# Designing a nanobody against a RelE/ParE family toxin

The target is a type II toxin-antitoxin system RelE/ParE family toxin from Selenomonas.

Target sequence: MDIVYKNKNVESVCVDYRVAKRRYNSKIAEKLFAALELIRNAESIKDVALYPPFHFHALKGDWNGFFAIDLGRRLGYRLIVRPKRGGNYVTAAEVFSASAVEIIVIQIEEVSNHYE

Starting nanobody, numbered sequentially along the chain: QVQLQESGGGLVQAGGSLRLSCAASRSLNNIDLTNWYRQPPGMQRELVATIFSGGRLPYADSVKGRFTISRDRARNTVYLQMNSLKPEDTGVYYCNAIELDVEIQKVYNYWGQGTQVTVSS

Computed backbone of the complex, before any changes:
Amino acid sequence: MDIVYKNKNVESVCVDYRVAKRRYNSKIAEKLFAALELIRNAESIKDVALYPPFHFHALKGDWNGFFAIDLGRRLGYRLIVRPKRGGNYVTAAEVFSASAVEIIVIQIEEVSNHYE
Amino acid sequence: QVQLQESGGGLVQAGGSLRLSCAASRSLNNIDLTNWYRQPPGMQRELVATIFSGGRLPYADSVKGRFTISRDRARNTVYLQMNSLKPEDTGVYYCNAIELDVEIQKVYNYWGQGTQVTVSS
């Protein structure tokens, strides 16, 4: 998939391991970069949504159109993402439909501390 | 429903090689992901390798560079080539297939019975 970033701060964490390690720790940085590598190798959101270690799921309410990826069960961090189709954000229904294979762009929103 | 059957396990000396096979009862064209898991003695099942329609996903660090996952769609079979085997690779190896039914938006999860791999020192 093609990865885009919400802003320069998110991008700096996701493209430079030293920035991620300094911002979080080495374990979170390793998981983040492994997740990003998986996403780059995925053909579409379908592969990301079905990958079991991710526990990929749609967020609700004001977070409609946002999705969470687990960065490690006991690490307490999640990667928040917004899949895109033709420049538009997609719904959870589209992600689990026949249209999923056409969703090839993903925006990284934040690395979230699950414990807060 | 899809039934999965693993084969190719056995006893091998350290440094040896094995090729595991996972034969599917139906066409792999409807299978979105195939995973290999292993369960070492007295431990939890852990993911080893994943193959999807567009390529291979990251391997577990402990097997990286030694194991290769591949798929033969004509034979409805997924393989795990295991080279440079270590005693730590001992365990039951499971094939796992995942299918999204887009009509009802349901994810199906299929498991094989497992094949034993024993690596002696």

All structures and binding outcomes here are computed predictions, not measurements.

## The loops around target Leu50 and Tyr51

Round 1. What happens on changing the binder's isoleucine 98 to phenylalanine?

Prediction: The variant is expected to bind far more weakly than the starting design, which stays the reference, the best design so far and the base for new edits. Ile98, in the CDR3 loop, rests against target Leu50 and Pro52, whereas Phe98 yields no reliable bound structure. This spot may need isoleucine's particular shape.

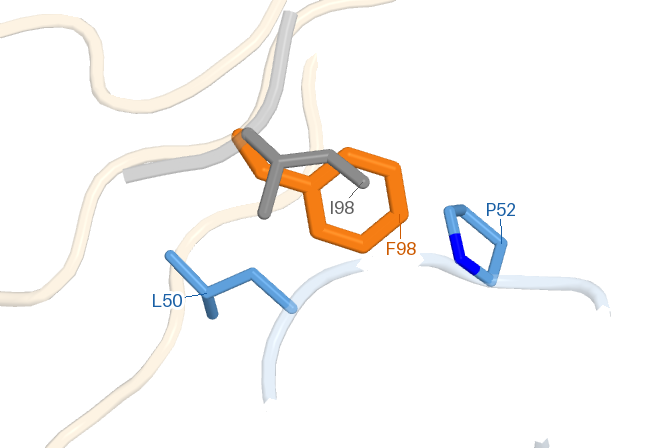
Isoleucine 98 to phenylalanine, with the old side chain gray, the new one orange, and target Leu50 and Pro52 blue. In every panel, a dashed line is a polar contact in that particular model; the text counts only contacts that most of the models share.

Round 2. How does phenylalanine 52 to tyrosine, in CDR2, fare?

Prediction: The calculation disfavors it. Phe52 lies against target Ala42 and Asp47. Tyrosine keeps Asp47, trades Ala42 for Glu43 and hydrogen bonds to the target's Asn41 backbone. That bond may not repay the cost of taking a hydroxyl out of water.

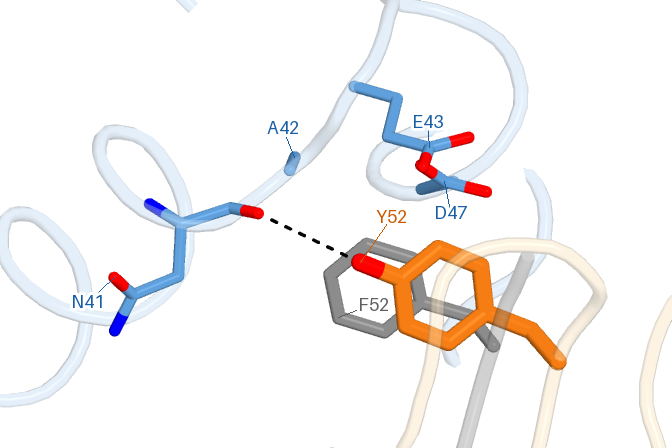
Phenylalanine 52 to tyrosine, beside target Asn41, Ala42, Glu43 and Asp47.

Round 3. What about threonine 50 to asparagine, phenylalanine 52 to leucine, serine 53 to threonine and isoleucine 98 to leucine?

Prediction: Together they are computed to be highly unfavorable. The original residues meet target Tyr51, Ala42, Asp47, Glu43, Leu50 and Pro52. The variant cannot be placed with confidence, so even fairly conservative edits can be costly in combination.

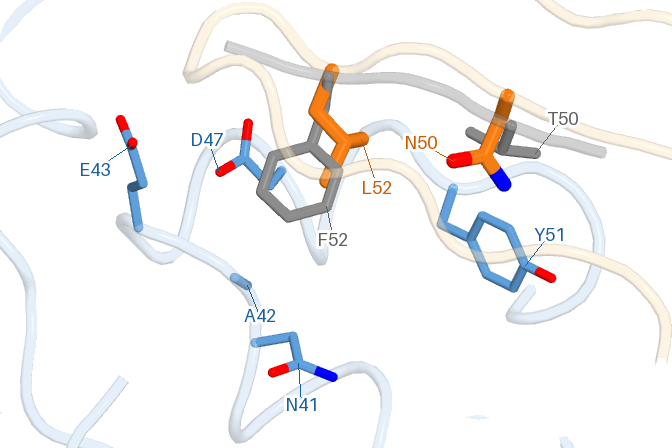
Phenylalanine 52 to leucine and threonine 50 to asparagine, near target Ala42, Asp47 and Tyr51.

Round 4. What follows from leucine 33 to methionine, serine 53 to leucine, glycine 54 to arginine and valine 107 to threonine?

Prediction: This design is predicted to bind much more weakly. In the reference, Leu33 and Val107 both touch target Leu50, while Ser53 and the Gly54 backbone hydrogen bond to target Glu43. The variant's placement is uncertain, and no single edit can be blamed.

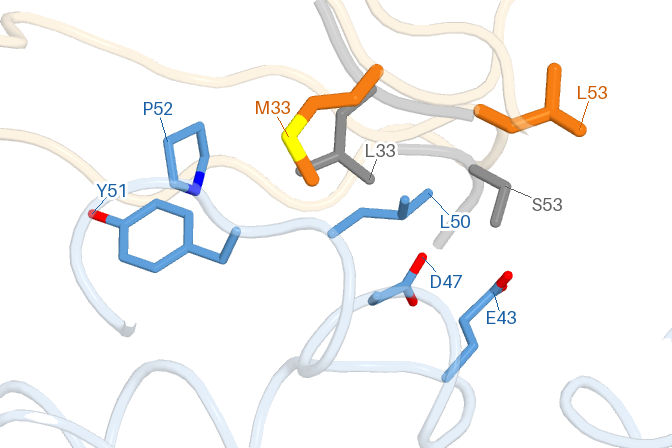
Leucine 33 to methionine and serine 53 to leucine, near target Glu43, Leu50 and Tyr51.

Round 5. How do glycine 54 to methionine and isoleucine 98 to valine fare together?

Prediction: The pair is strongly disfavored. Met54 touches target Glu43 but lacks glycine's backbone hydrogen bond to it, and the shorter Val98 keeps target Leu50 but loses Pro52. Either loss may outweigh a new contact between binder Phe52 and target Leu38.

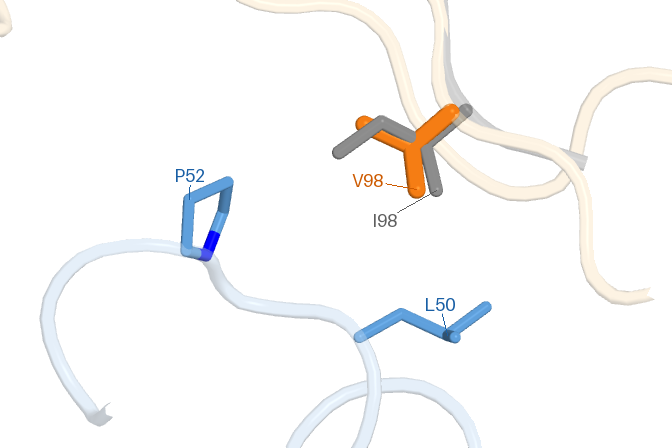
Isoleucine 98 to valine, beside target Leu50 and Pro52.

Round 6. What comes of leucine 33 to glycine, phenylalanine 52 to isoleucine, serine 53 to aspartate and leucine 57 to alanine?

Prediction: Modelled binding is far weaker, and no dependable complex emerges. Leu33 and Leu57 both cover target Tyr51, so shortening them probably removes hydrophobic contact. Aspartate could also repel target Glu43, the hydrogen bond partner of Ser53.

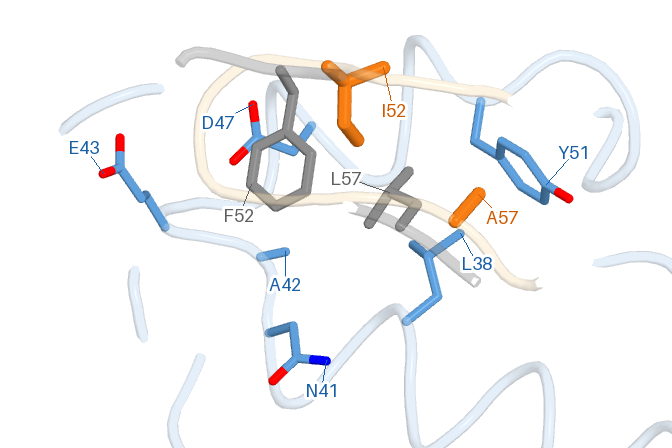
Phenylalanine 52 to isoleucine and leucine 57 to alanine, near target Leu38, Asp47 and Tyr51.

## Around target Lys46 and Phe96

Round 7. What is the effect of aspartate 32 to serine with valine 102 to arginine?

Prediction: It is computed to be very unfavorable. Asp32, in CDR1, forms a salt bridge with target Lys46, and Val102 sits against target Ser97 and Ala98. The new contacts are uncertain, but removing a negative charge and adding a positive one may poorly suit a surface bearing lysine.

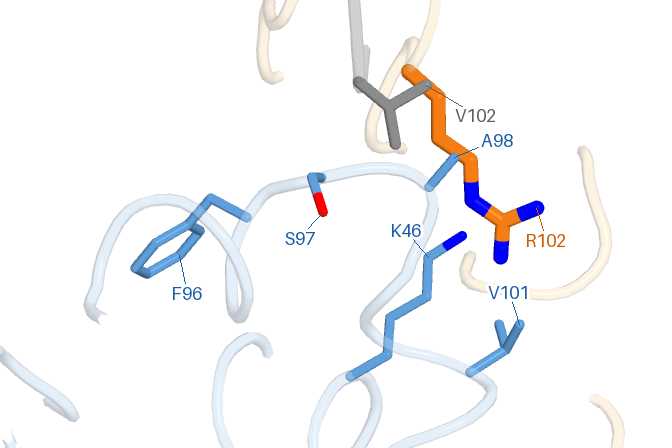
Valine 102 to arginine, overlaid on the reference pose near target Lys46, Ser97 and Ala98.

Round 8. What about aspartate 32 to glutamate, serine 53 to asparagine, leucine 57 to proline and valine 107 to alanine?

Prediction: The calculation heavily disfavors the set and finds no convincing complex. The replaced residues meet target Lys46, Glu43, Leu38, Tyr51 and Leu50. Glutamate preserves the charge, but proline may distort CDR2 and alanine offers less hydrophobic surface.

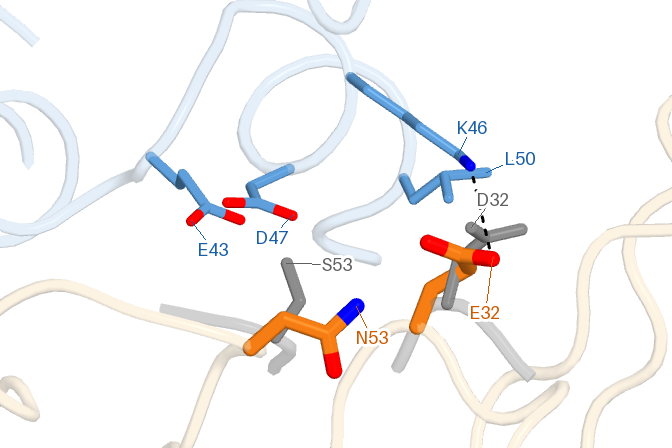
Aspartate 32 to glutamate and serine 53 to asparagine, near target Glu43, Lys46 and Leu50.

Round 9. How do serine 53 to arginine and glutamine 105 to glycine fare?

Prediction: The variant is predicted to bind more tightly and becomes the reference. Ser53's hydrogen bond to target Glu43 disappears, and Arg53 sits near the like charge of target Lys46. Gln105 hydrogen bonds to the target's Ala93 backbone and leans on Phe96, whereas Gly105 only grazes that ring. These contacts do not explain the gain, and neither edit is tested alone.

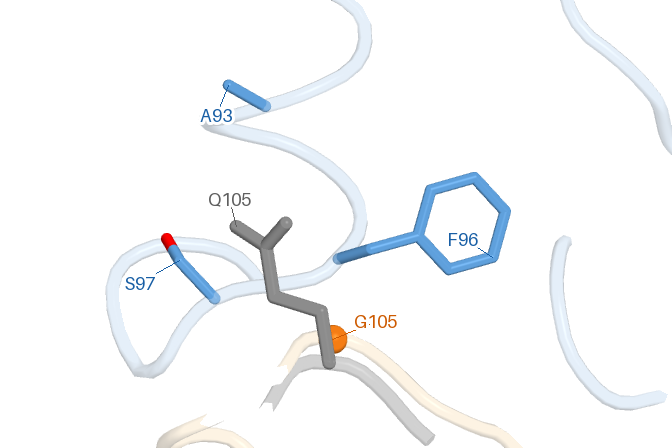
Glutamine 105 to glycine, beside target Ala93, Phe96 and Ser97.

## CDR2 and target Tyr51

Round 10. What follows from aspartate 32 to serine, phenylalanine 52 to isoleucine, arginine 53 to serine and proline 58 to threonine?

Prediction: Much weaker binding is expected, with no trustworthy structure to inspect. Serine cannot keep Asp32's salt bridge to target Lys46, and isoleucine removes the ring that now lies against target Asp47 and Tyr51. Either could contribute, as could the other edits.

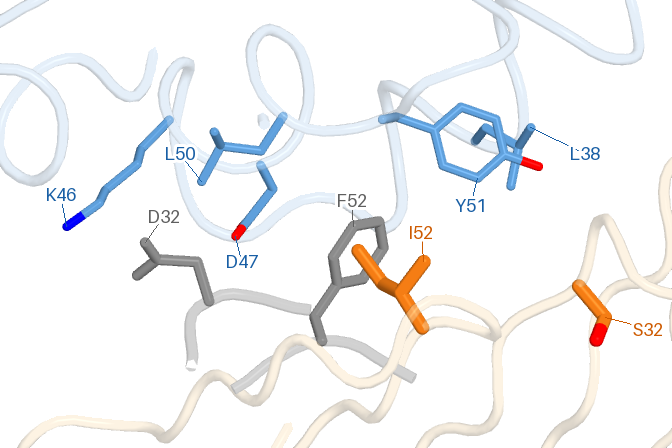
Phenylalanine 52 to isoleucine and aspartate 32 to serine, near target Lys46, Asp47 and Tyr51.

Round 11. What does proline 58 to alanine do alone?

Prediction: The edit is favored and joins the reference. Pro58 by now has no consistent target contact, while Ala58 settles against target Tyr51. Binder Arg56 also gains a salt bridge with target Glu43. Removing proline's backbone constraint may let CDR2 fit the surface more closely.

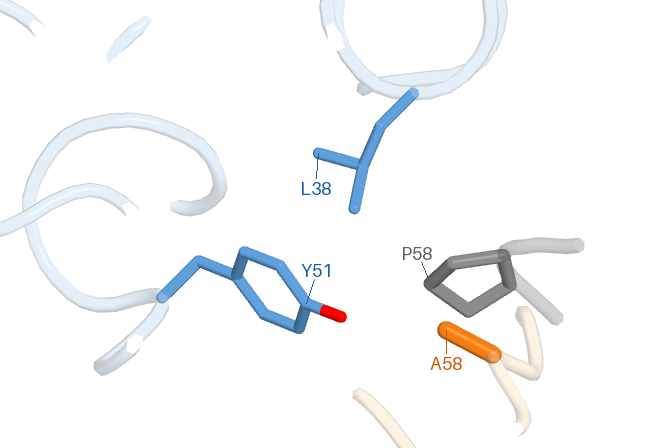
Proline 58 to alanine, beside target Leu38 and Tyr51.

## CDR1 and CDR3 over target Leu50 and Phe96

Round 12. What comes of aspartate 32 to threonine, arginine 53 to proline, glycine 105 to asparagine and valine 107 to leucine?

Prediction: The combination is computed to be highly unfavorable, and its bound position is unclear. It removes the charge paired with target Lys46, enlarges a side chain fitted against target Leu50 and Phe96, and replaces both residues gained in round 9.

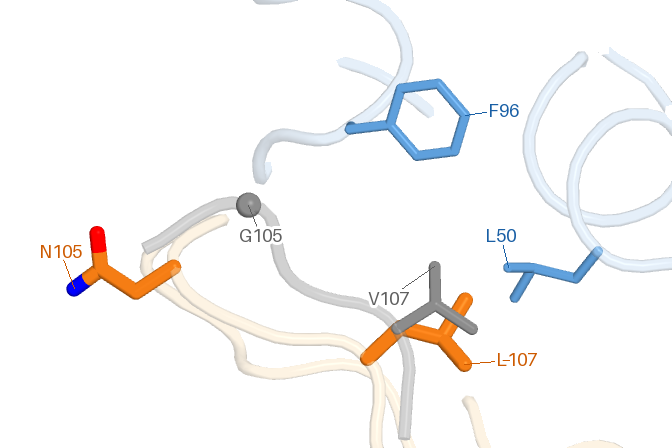
Valine 107 to leucine and glycine 105 to asparagine, overlaid on the reference pose near target Leu50 and Phe96.

Round 13. How does leucine 100 to valine fare?

Prediction: The variant is predicted to bind far more weakly. Leu100 spans target Lys46, Leu50 and Phe96, but valine reaches only Leu50. Binder Ile98 also loses target Leu50 and Pro52, and Val107 loses Leu50, although Arg56 gains target Ala42. Leucine's length and shape appear to help seat the surrounding loop.

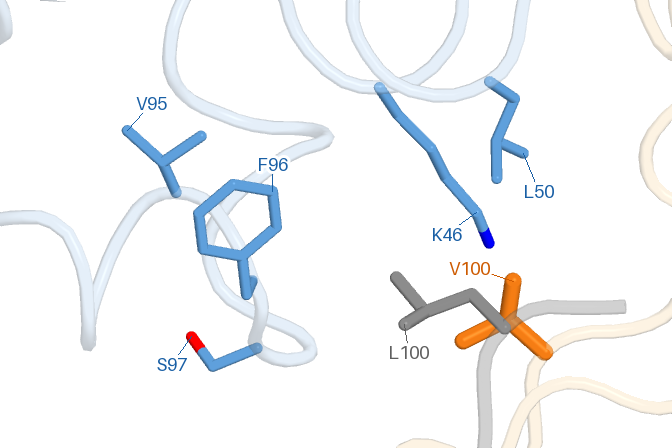
Leucine 100 to valine, beside target Lys46, Leu50 and Phe96.

Round 14. What about aspartate 32 to asparagine, leucine 33 to tryptophan, leucine 100 to methionine and valine 107 to leucine?

Prediction: These edits are strongly disfavored. Each replaced residue touches target Leu50, and the variant has no well-defined placement. Crowding there is a plausible cause, as is losing the salt bridge to target Lys46.

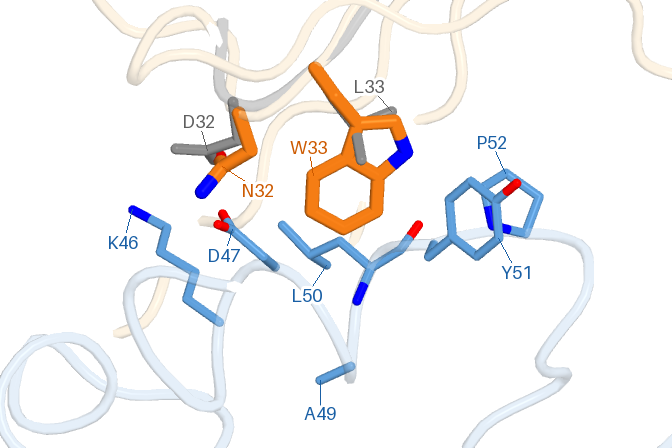
Leucine 33 to tryptophan and aspartate 32 to asparagine, overlaid on the reference pose near target Lys46, Leu50 and Tyr51.

Round 15. What follows from aspartate 32 to tryptophan, asparagine 35 to tyrosine, glycine 54 to aspartate and valine 102 to aspartate?

Prediction: Computed binding is much weaker, without a reliable complex. Tryptophan cannot form Asp32's salt bridge. Asn35 and Gly54 only brush target Pro52 and Glu43, respectively, so tyrosine might crowd the former and aspartate repel the latter.

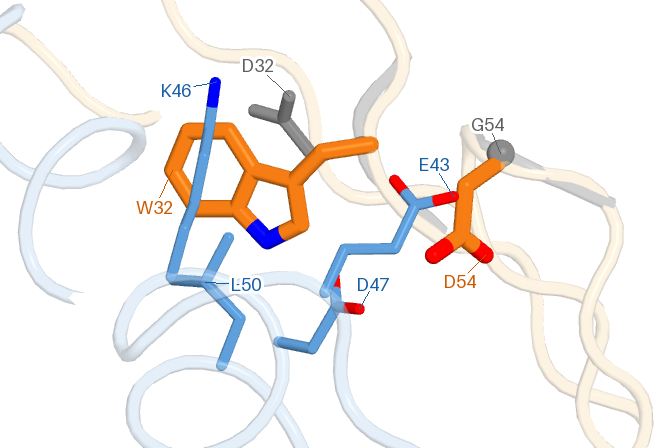
Aspartate 32 to tryptophan and glycine 54 to aspartate, overlaid on the reference pose near target Glu43, Lys46 and Leu50.

Round 16. What does valine 102 to threonine do?

Prediction: Expected binding is about the same, and the reference keeps valine. Both side chains rest on target Ser97 and Ala98. They have similar branched shapes, and this spot seems to tolerate a hydroxyl.

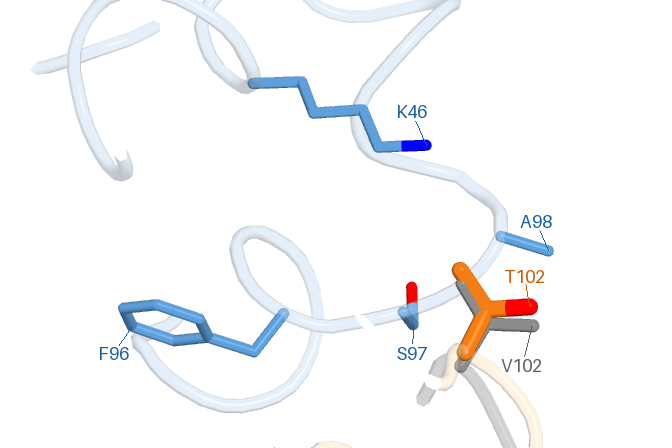
Valine 102 to threonine, beside target Ser97 and Ala98.

## CDR2 and the target from Leu38 to Asp47

Round 17. How do aspartate 32 to alanine and phenylalanine 52 to lysine fare?

Prediction: The pair is computed to be very unfavorable. It gives up the salt bridge to target Lys46 and the ring against target Asp47 and Tyr51. Lysine could in principle pair with Asp47, but no credible structure supports that.

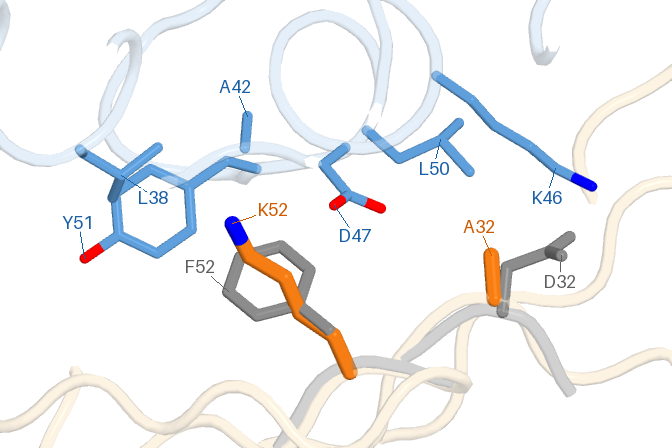
Phenylalanine 52 to lysine and aspartate 32 to alanine, overlaid on the reference pose near target Lys46, Asp47 and Tyr51.

Round 18. What is the effect of arginine 56 to lysine?

Prediction: The edit is computed to be roughly neutral, so arginine stays. Arg56 hydrogen bonds to the target's Asn41 backbone and forms a salt bridge with Glu43, while lysine merely skims Asn41. Those polar bonds may therefore contribute little overall.

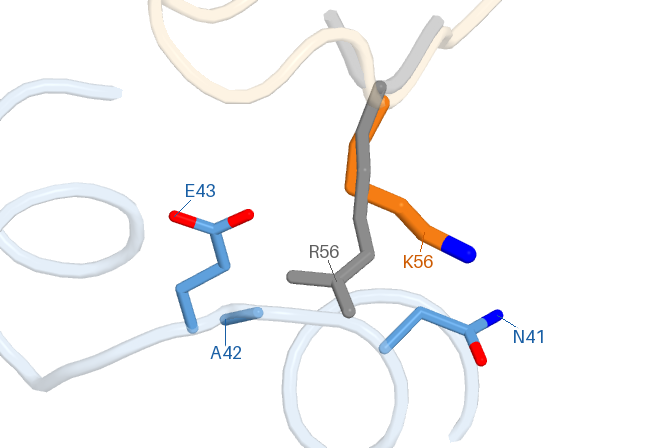
Arginine 56 to lysine, beside target Asn41, Ala42 and Glu43.

Round 19. What comes of asparagine 29 to serine, arginine 56 to methionine, alanine 58 to isoleucine and valine 102 to threonine?

Prediction: This design is predicted to bind more tightly, and all four edits enter the reference. Met56 exchanges arginine's polar bonds for contact with target Leu38, Asn41, Ala42 and Asp47. Ile58 keeps target Tyr51 and adds Leu38. Position 29 has no lasting contact either way, and Thr102 is neutral alone. Added hydrophobic contact at 56 and 58 is thus a plausible explanation, though neither edit is isolated.

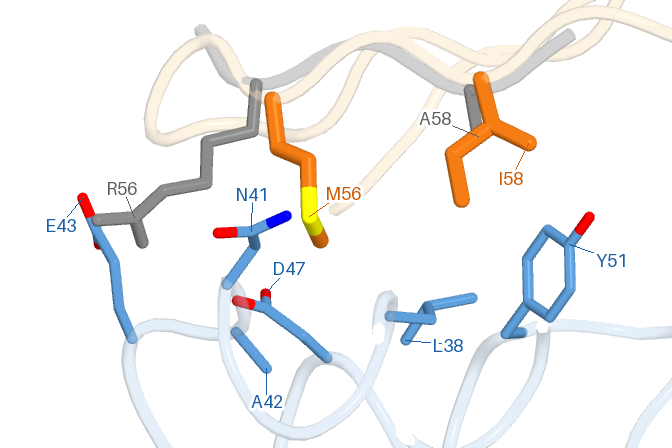
Arginine 56 to methionine and alanine 58 to isoleucine, near target Leu38, Asn41, Ala42, Asp47 and Tyr51.

## The whole interface

The round 19 design is the best overall and is predicted to bind far more tightly than the start. It carries Ser29, Arg53, Met56, Ile58, Thr102 and Gly105.

Final sequence: QVQLQESGGGLVQAGGSLRLSCAASRSLSNIDLTNWYRQPPGMQRELVATIFRGGMLIYADSVKGRFTISRDRARNTVYLQMNSLKPEDTGVYYCNAIELDTEIGKVYNYWGQGTQVTVSS

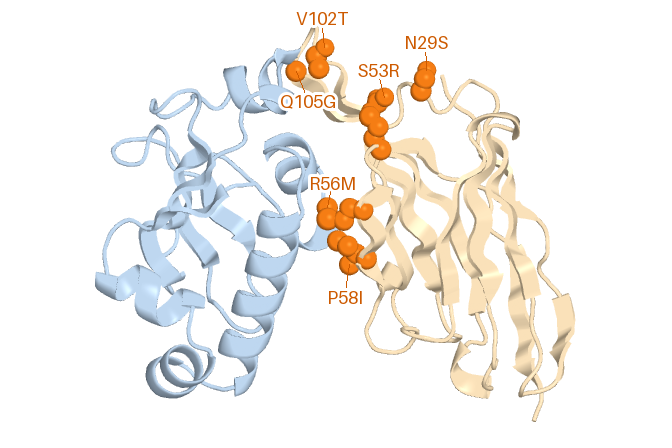
The final complex, with the target pale blue, the binder pale orange and side chains that differ from the start as orange spheres.

The predictions favor closely fitted hydrophobic cover over target Leu50, Tyr51, Pro52 and Phe96. Binder Ile98 and Leu100 have the clearest support, and position 52 prefers phenylalanine to tyrosine. Binder Leu33, Leu47, Thr50 and Val107 complete that surface, while nonpolar Met56 and Ile58 extend it to target Leu38.

They also favor keeping Asp32 opposite target Lys46, although it is only ever replaced alongside other edits. Arg53 and Gly105 are favored as a pair for unclear reasons, and position 102 accepts valine or threonine. The calculations argue against a ring at 98, a shorter side chain at 100, proline at 58, and changing several central contacts at once.